Nanobody design against a DUF695 domain-containing protein from Rhodocyclales

A phenylalanine exposed on a helix is the most distinctive feature of this site. It offers a flat, greasy ring to a binder, with small alanines and glycines on the helices around it and a lysine and a tyrosine within reach. The target was a DUF695 domain-containing protein from Rhodocyclales; DUF stands for "domain of unknown function". The binder was a nanobody, a single antibody domain that makes contact mainly through three loops (CDR1 to CDR3).

Every structure here was modelled, and every effect on binding was computed from the interface, not measured at the bench. Whether any of these designs really binds is unknown. Candidates were tried one after another, each built on the best design so far, called the parent. Residues are numbered sequentially along each chain, not by an antibody scheme.

Target sequence: MKLPIPRCLIHWFGALLFFAWVPVCQAQTQSALGPWLILERNLNEQPEIVSVIRDLPSKDIQQRFPVLLKIMWGYEALPNGLPTERDLILARKLYSGLDSLVGEQGIHAMTRTGGGGRTMYYYVKEAGTLNKGIRAFFDAYPPISVKVVASKDPSWQRVREMLSAIKR
Starting nanobody sequence: DVQLQESGGGLVQAGGSLRLSCAASGSSFRSGMVGWWRQAPGKEREFVARIWPIDGIYLADSVKGRFTISIDSAENTLALQMNRLKPEDTAVYYCFAIIKGFYWGQGTQVTVSS

Co-folded model of the target and the binder:
């Protein structure tokens, strides 16, 4: 059984954006954060799709999840660097698995897709055991090479920067 | 909170069969990705097989055709049936689950003598 899906209606989607974002609505309902913004940017003269929470959570929530965990991997890309439909179907499964793995240890706040690569941004309580689980997860779904980077970001500055850039 | 316990390991001659089981408490195996890894002495941990309801069954190439993975819903156990065992299959076998978190078992030793 699924919870009501948050609104997936986003301004300025190309045709690919309609295809790209239907698969991720299920994973995003677990964050208790919404609504989400989904938009296209120009990065190095190619499109980049950004999905980011519109509103930061309360300071209490931010303080509970002070570690930014970036999970990055590549996909088979169209000439413009965006994913094929097959890779979008795969990505939906990967989002679901990663959300399940992270569970109550974190919140998915942003995803960037473009240039043949995808980065998911989770704010987590701790990165230690999550790193091992993420590598094990991607090993169980080869051939996907994953890079995992953790850094302290107690004020959720990476999300604040993206939201500020969007509003300019 | 999920706890995993492997059983069924042991010593077996090459060409033989062995069945591993993993019992879970705290959650249902059907609700997540569940499977097996193994680690031979002095080697990196190696993926063996997994079941994921939204994606199905996936086995590593080294065990395809020889190993079968299944879930018994009534007993909430994960099984790995290992046939035509080879000395190269000698390892500690770990059950894992991704069910609102990531969990490993303690491991069970499988030794295949030539």

The phenylalanine is the target's Phe137. In the starting model, the binder's Met33 (CDR1), Trp52 (CDR2) and Ile98 (CDR3) all packed against it. Trp52 also covered the target's Lys93, Gly97 and Tyr141. Asp55 in CDR2 formed a salt bridge with Lys93 and a hydrogen bond to Tyr141, while Arg50 used its side chain to hydrogen-bond the backbone of Ala140. In CDR3, Lys100 and Gly101 held Ser100 through their own backbones, and Phe102 lay on Gly133 and Ala136.

The first candidate carried G101F. Gly101, in CDR3, had no side chain to offer and met the target's Ser100 through a backbone-to-backbone hydrogen bond. Annotation for G101F: predicted strongly affinity-reducing, so the parent was kept. The new ring could not be placed with confidence. A likely reason is bulk, since a large side chain was forced in where the parent had none.

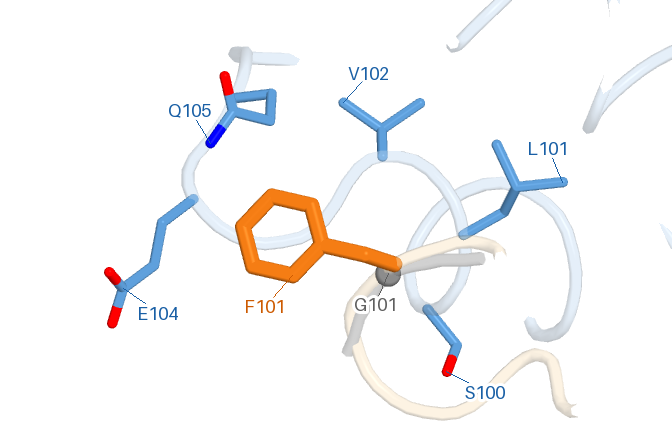
G101F laid onto the earlier design's pose, with the old residue in gray, the new side chain in orange and target residues including Ser100, Leu101 and Gln105 in blue. Each close-up shows one of several predicted models, with close polar atoms joined by dashes; the discussion ignores those that don't recur across predictions.

The next candidate was I98F, also in CDR3. Ile98 packed on the target's Ser100, Leu101 and Phe137. I98F was predicted to be unfavorable for binding, and the parent stayed in place. The model gave no reliable position for Phe98. The flat ring is larger than isoleucine's compact branched chain and probably fitted less well between those three residues.

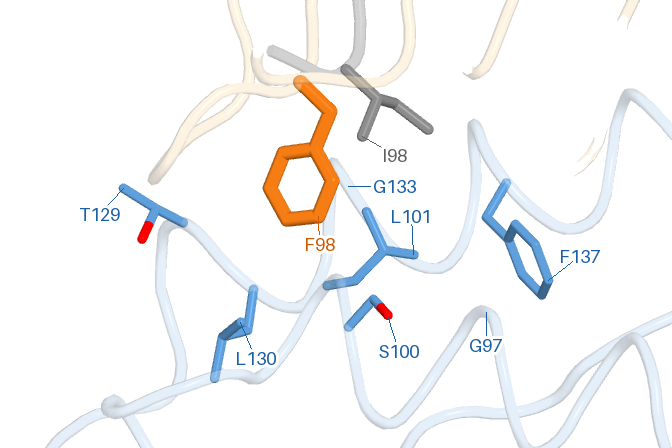
Close-up of I98F with the target's Ser100, Leu101, Gly133 and Phe137.

A triple candidate combined R50W, F96Y and F102M. Arg50 hydrogen-bonded the backbone of the target's Ala140 and packed on Ala140 and Tyr141. Phe96, at the start of CDR3, only grazed Ala140, and Phe102 packed on Gly133 and Ala136. In the R50W, F96Y, F102M variant, recognition of the target was predicted to be poorer, and none of it was carried forward. All three new side chains were left unresolved. Losing arginine's charged, hydrogen-bonding group may have contributed, but the mutations cannot be separated here.

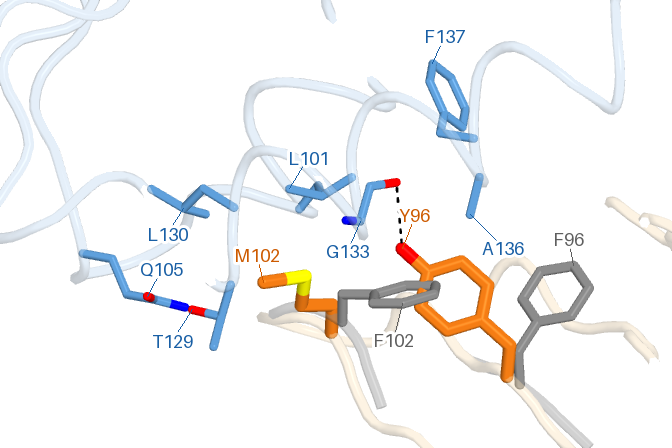
Close-up of F102M and F96Y with the target's Leu101, Gly133, Ala136 and Phe137.

Another triple followed: R50V, W52L and K100Y. Arg50 had the Ala140 and Tyr141 contacts just described, Trp52 spanned Lys93, Gly97, Phe137 and Tyr141, and Lys100 hydrogen-bonded Ser100 through its backbone. The binder with R50V, W52L and K100Y was expected to bind the target far less avidly than the parent, which was retained. No new contact could be assigned with confidence. Leucine has no aromatic ring and valine no hydrogen-bonding side chain, so either loss could have mattered; the share of each is unknown.

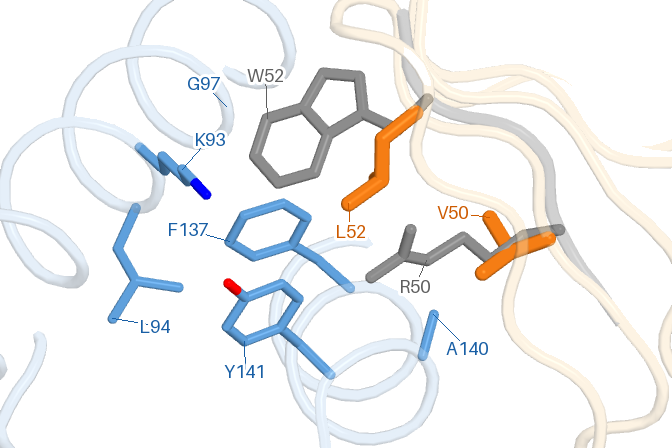
W52L and R50V laid onto the earlier design's pose, with the target's Lys93, Gly97, Phe137, Ala140 and Tyr141.

G101Q came next, at the glycine whose backbone bonded to the backbone of the target's Ser100. Looking at G101Q, the predicted binding verdict was unfavorable, though the drop was smaller than with phenylalanine, and the parent stood. Gln101 had no dependable placement. Because a polar side chain also lowered the prediction, size is a more likely problem at this position than greasiness.

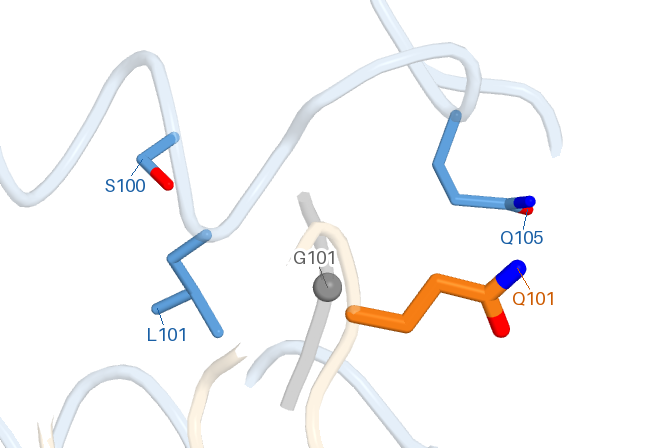
Close-up of G101Q with the target's Ser100, Leu101 and Gln105.

The following candidate joined R50K, Y58K and G101R. Arg50 held the backbone of the target's Ala140, Tyr58 in CDR2 packed on Pro142, and Gly101 kept its backbone bond to Ser100. Annotation for R50K, Y58K and G101R: predicted affinity-reducing, with no change to the parent. The three new side chains were too uncertain to assign contacts. Arginine at 101 put a long side chain where the single mutations had already fared poorly, so it is a plausible contributor, but not an isolated one.

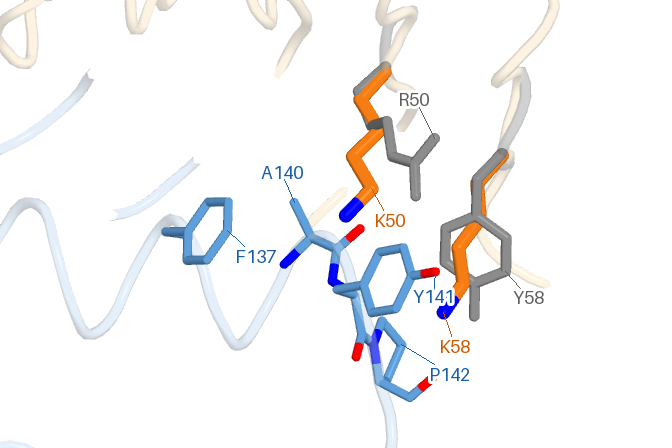
Y58K and R50K laid onto the earlier design's pose, with the target's Phe137, Ala140, Tyr141 and Pro142.

D55E was tried alone. Asp55 packed on the target's Lys93 and Tyr141, made a salt bridge with the lysine and hydrogen-bonded the tyrosine. D55E was predicted to be unfavorable for binding, and aspartate was kept. Glu55 was not confidently placed. The charge was the same, so the extra length of glutamate is the likelier problem, perhaps upsetting a side chain that served both partners.

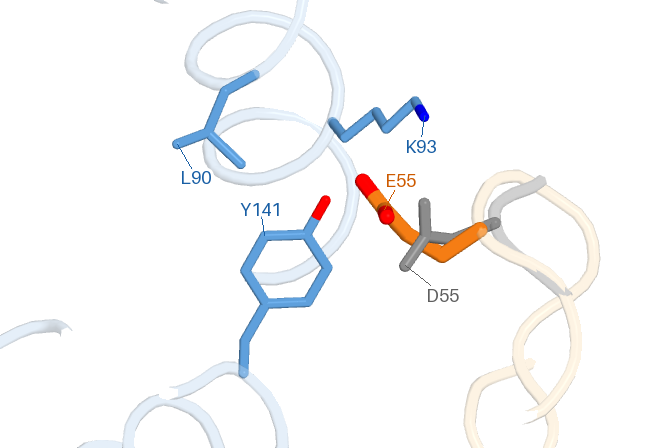
D55E laid onto the earlier design's pose, with the target's Leu90, Lys93 and Tyr141.

F102G removed a whole side chain from CDR3. Phe102 had packed on the target's Gly133 and Ala136. In the F102G variant, recognition of the target was predicted to be much better, and this design became the new parent. Gly102 itself now made only a slight contact with Leu101. In its place, the binder's Phe96 packed on Gly133 and Ala136 and Trp104 packed on Ala136, while Trp37 lost its contact with Asp139. Removing the bulky ring probably made room for the other two aromatics.

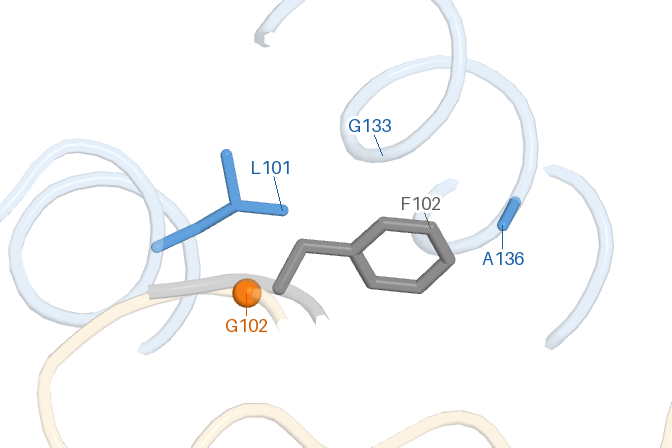
Close-up of F102G with the target's Leu101, Gly133 and Ala136.

With Gly102 in place, F96Y was tested by itself. Phe96 now packed on the target's Gly133 and Ala136. The binder with F96Y was expected to bind the target far less avidly than the parent, so phenylalanine remained. Yet Tyr96 kept both packing contacts and added a hydrogen bond to the backbone of Gly133. The contacts do not explain the result, which is a reminder that an extra hydrogen bond need not improve a prediction.

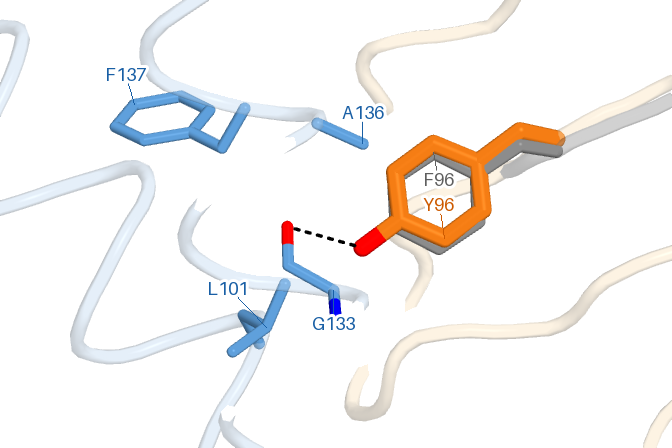
Close-up of F96Y with the target's Leu101, Gly133, Ala136 and Phe137.

M33F changed CDR1. In the current parent, Met33 packed on the target's Phe137 and Ala140. Looking at M33F, the predicted binding verdict was favorable, and Phe33 was carried forward. It touched the same two residues. Nearby, Trp37 gained a hydrogen bond to Asp139 but lost its packing on Ala140, and Arg50 exchanged its bond to the Ala140 backbone for one to Tyr141. An aromatic ring probably suits the aromatic Phe137 better than methionine's flexible chain.

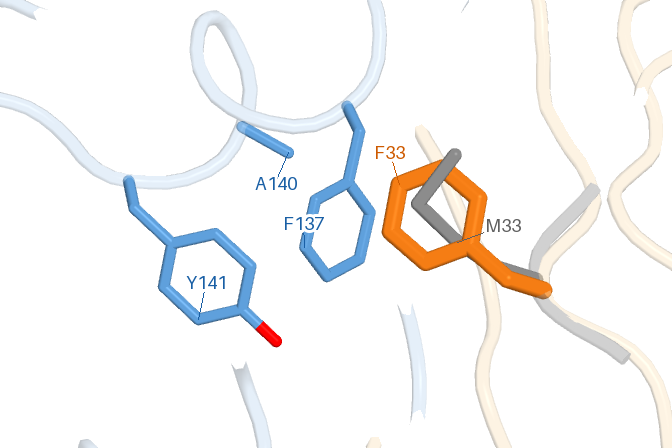
Close-up of M33F with the target's Phe137, Ala140 and Tyr141.

The next candidate combined D55V, Y58V and G101L. Asp55 held the target's Lys93 and Tyr141, Tyr58 packed on Ala140 and Pro142, and Gly101 bonded to Ser100. Annotation for D55V, Y58V and G101L: predicted strongly affinity-reducing, leaving the parent unchanged. None of the replacements settled into a trustworthy position. Valine cannot form a salt bridge with Lys93, which may account for part of the loss, though the three effects are mixed.

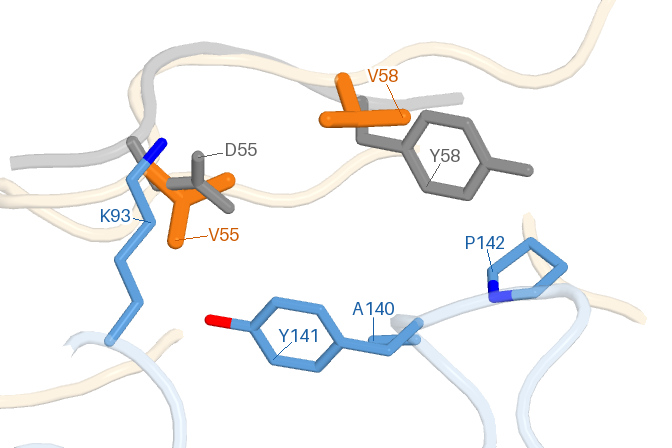
Close-up of D55V and Y58V with the target's Lys93, Ala140, Tyr141 and Pro142.

W52I was a single change in CDR2. Trp52 lay across the target's Lys93, Gly97, Phe137 and Tyr141. W52I was predicted to be highly unfavorable for binding, and tryptophan was kept. Ile52 could not be positioned reliably. Isoleucine is greasy too, but it is much smaller and has no ring, so it probably could not cover the same four residues.

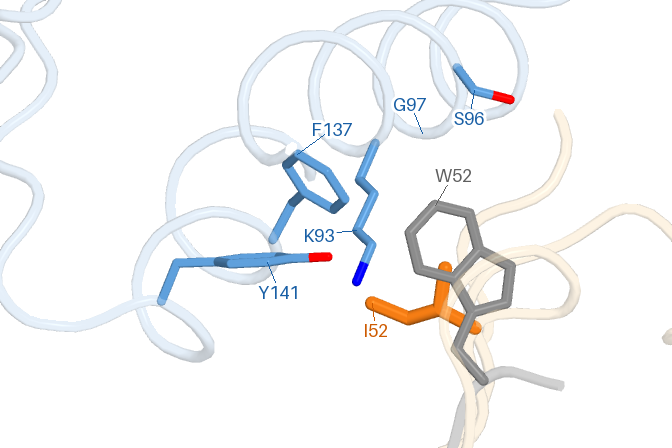
Close-up of W52I with the target's Lys93, Ser96, Gly97, Phe137 and Tyr141.

F33Y, I54W and G101F were then combined. Phe33 packed on the target's Phe137 and Ala140, Ile54 in CDR2 packed on Lys93, and Gly101 kept its bond to Ser100. In the F33Y, I54W, G101F variant, recognition of the target was predicted to be much poorer, and the parent was retained. The new contacts were unclear. G101F had been strongly unfavorable alone in the starting design and may explain much of this; F33Y and I54W cannot be judged from it.

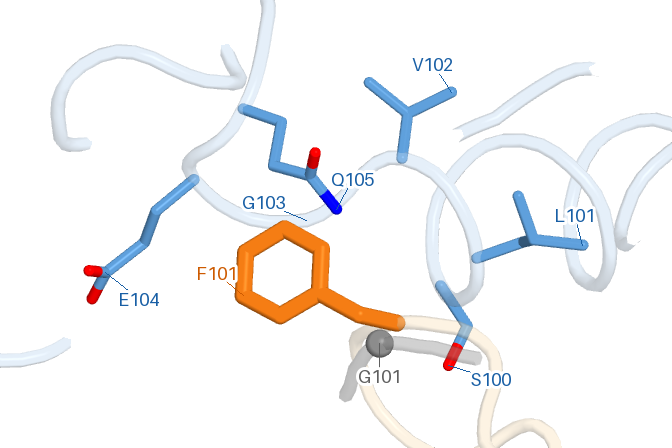
G101F laid onto the earlier design's pose, with the target's Ser100, Leu101, Glu104 and Gln105.

Y58M was tested alone. Tyr58 packed on the target's Ala140 and Pro142. The binder with Y58M was expected to bind the target about as avidly as the parent, and it was not adopted. Met58 had only a marginal contact with Ala140 and none with Pro142. Tyrosine's packing here probably contributed little.

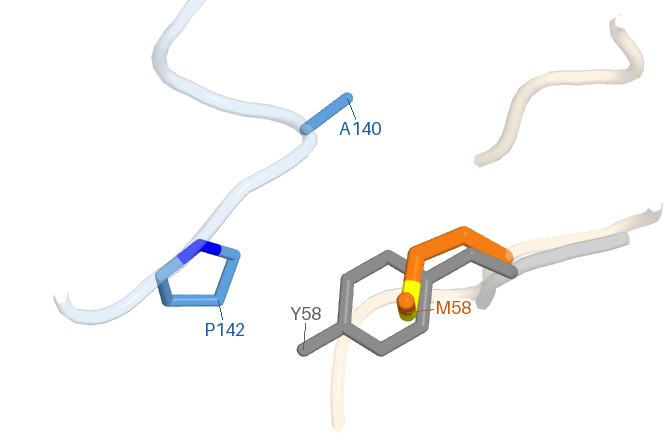
Close-up of Y58M with the target's Ala140 and Pro142.

F96D placed an acid where Phe96 packed on the target's Gly133 and Ala136. Looking at F96D, the predicted binding verdict was strongly unfavorable, and phenylalanine stayed. Asp96 had no well-defined pose. A small, charged side chain is a poor match for the nonpolar surface the ring had covered.

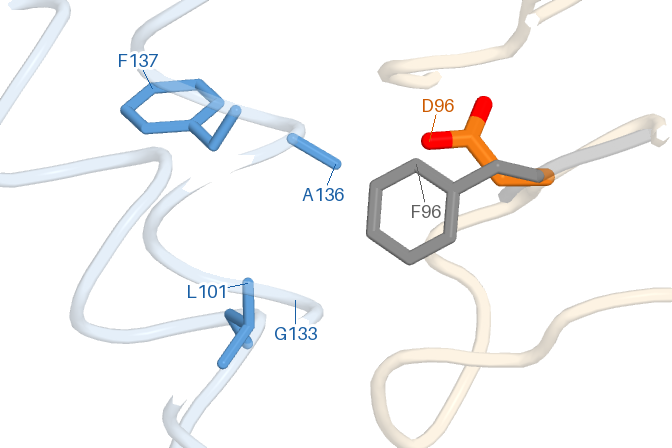
F96D laid onto the earlier design's pose, with the target's Leu101, Gly133, Ala136 and Phe137.

A further CDR3 candidate carried F96V, I99R and G101A. Phe96 covered the target's Gly133 and Ala136, Ile99 had no steady contact, and Gly101 bonded to Ser100. Annotation for F96V, I99R and G101A: predicted strongly affinity-reducing, with the parent kept. The new side chains gave no firm contacts. Valine is nonpolar but much smaller than phenylalanine, so lost coverage is one possible cause among the three changes.

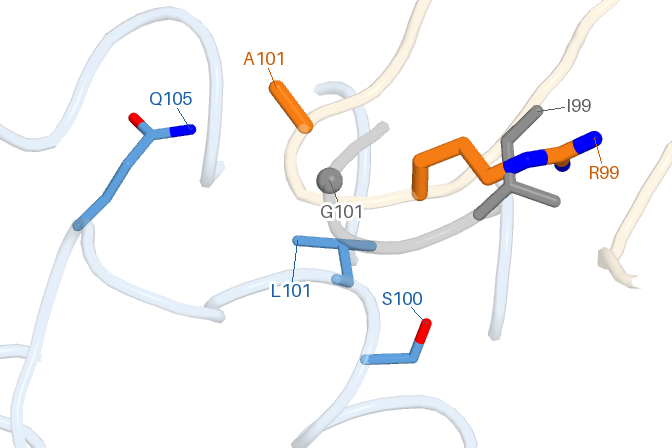
Close-up of G101A and I99R with the target's Ser100, Leu101 and Gln105.

The next candidate joined F29L in CDR1 with I57T and Y58M in CDR2. Neither Phe29 nor Ile57 had a steady contact with the target, while Tyr58 packed on Ala140 and Pro142. F29L, I57T and Y58M together were predicted to be favorable for binding, and all three were carried forward. Leu29 and Thr57 still made no steady contact, and Met58 packed on Ala140 alone. Y58M had been neutral by itself, so the gain probably depended on F29L, I57T or the combination. The contacts do not show how.

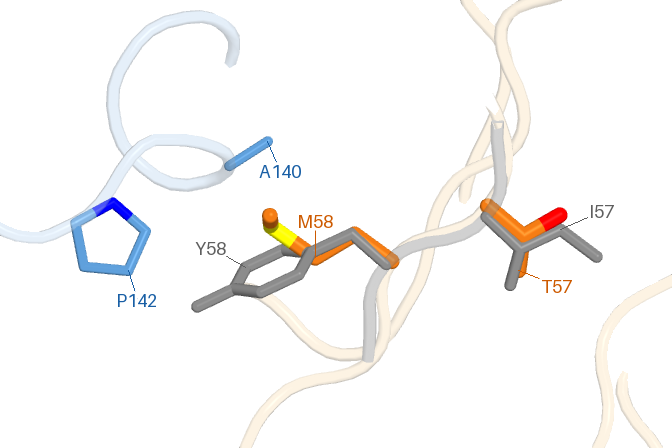
Close-up of Y58M and I57T with the target's Ala140 and Pro142.

This last design was the overall best. It combined F29L, M33F, I57T, Y58M and F102G, and was predicted to bind far better than the starting nanobody.

Final nanobody sequence: DVQLQESGGGLVQAGGSLRLSCAASGSSLRSGFVGWWRQAPGKEREFVARIWPIDGTMLADSVKGRFTISIDSAENTLALQMNRLKPEDTAVYYCFAIIKGGYWGQGTQVTVSS

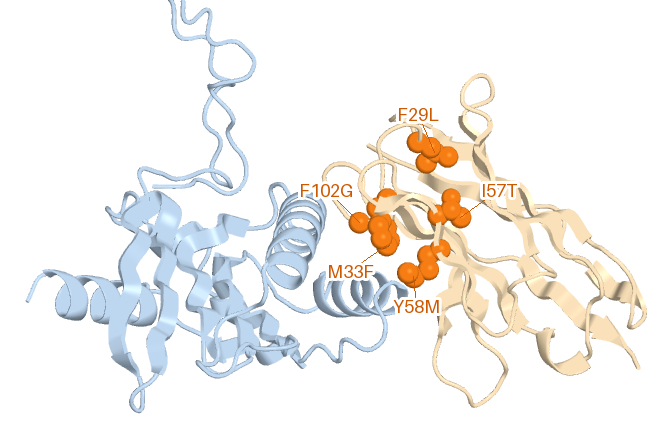
The whole final complex, with the target in pale blue, the binder in pale orange and the side chains that differ from the start as orange spheres.

For this target, the predictions favor aromatic side chains over the nonpolar helix surface. Trp52 should stay to cover Lys93, Gly97, Phe137 and Tyr141, and Phe33 was preferred to methionine against Phe137. Phe96 suited Gly133 and Ala136 once position 102 was glycine; tyrosine and aspartate each lowered the prediction there, and valine did so only in company. Ile98 was preferred to phenylalanine beside Ser100, Leu101 and Phe137.

Position 55 favors aspartate, with both its negative charge and its short length, to hold Lys93 and Tyr141. Gly101 is best left alone beside Ser100: every candidate that replaced it was predicted to be worse, including two single mutations. Arg50 is a sensible residue to keep, though its replacements were only tested in combinations. Position 58 appears more tolerant, at least of tyrosine or methionine.

The main things to avoid are bulk at 101 and 102, a charge at 96, and small replacements for Trp52. One untested concern remains in the final model, where the binder's Arg45 sits close to the target's Lys132, and like charges repel.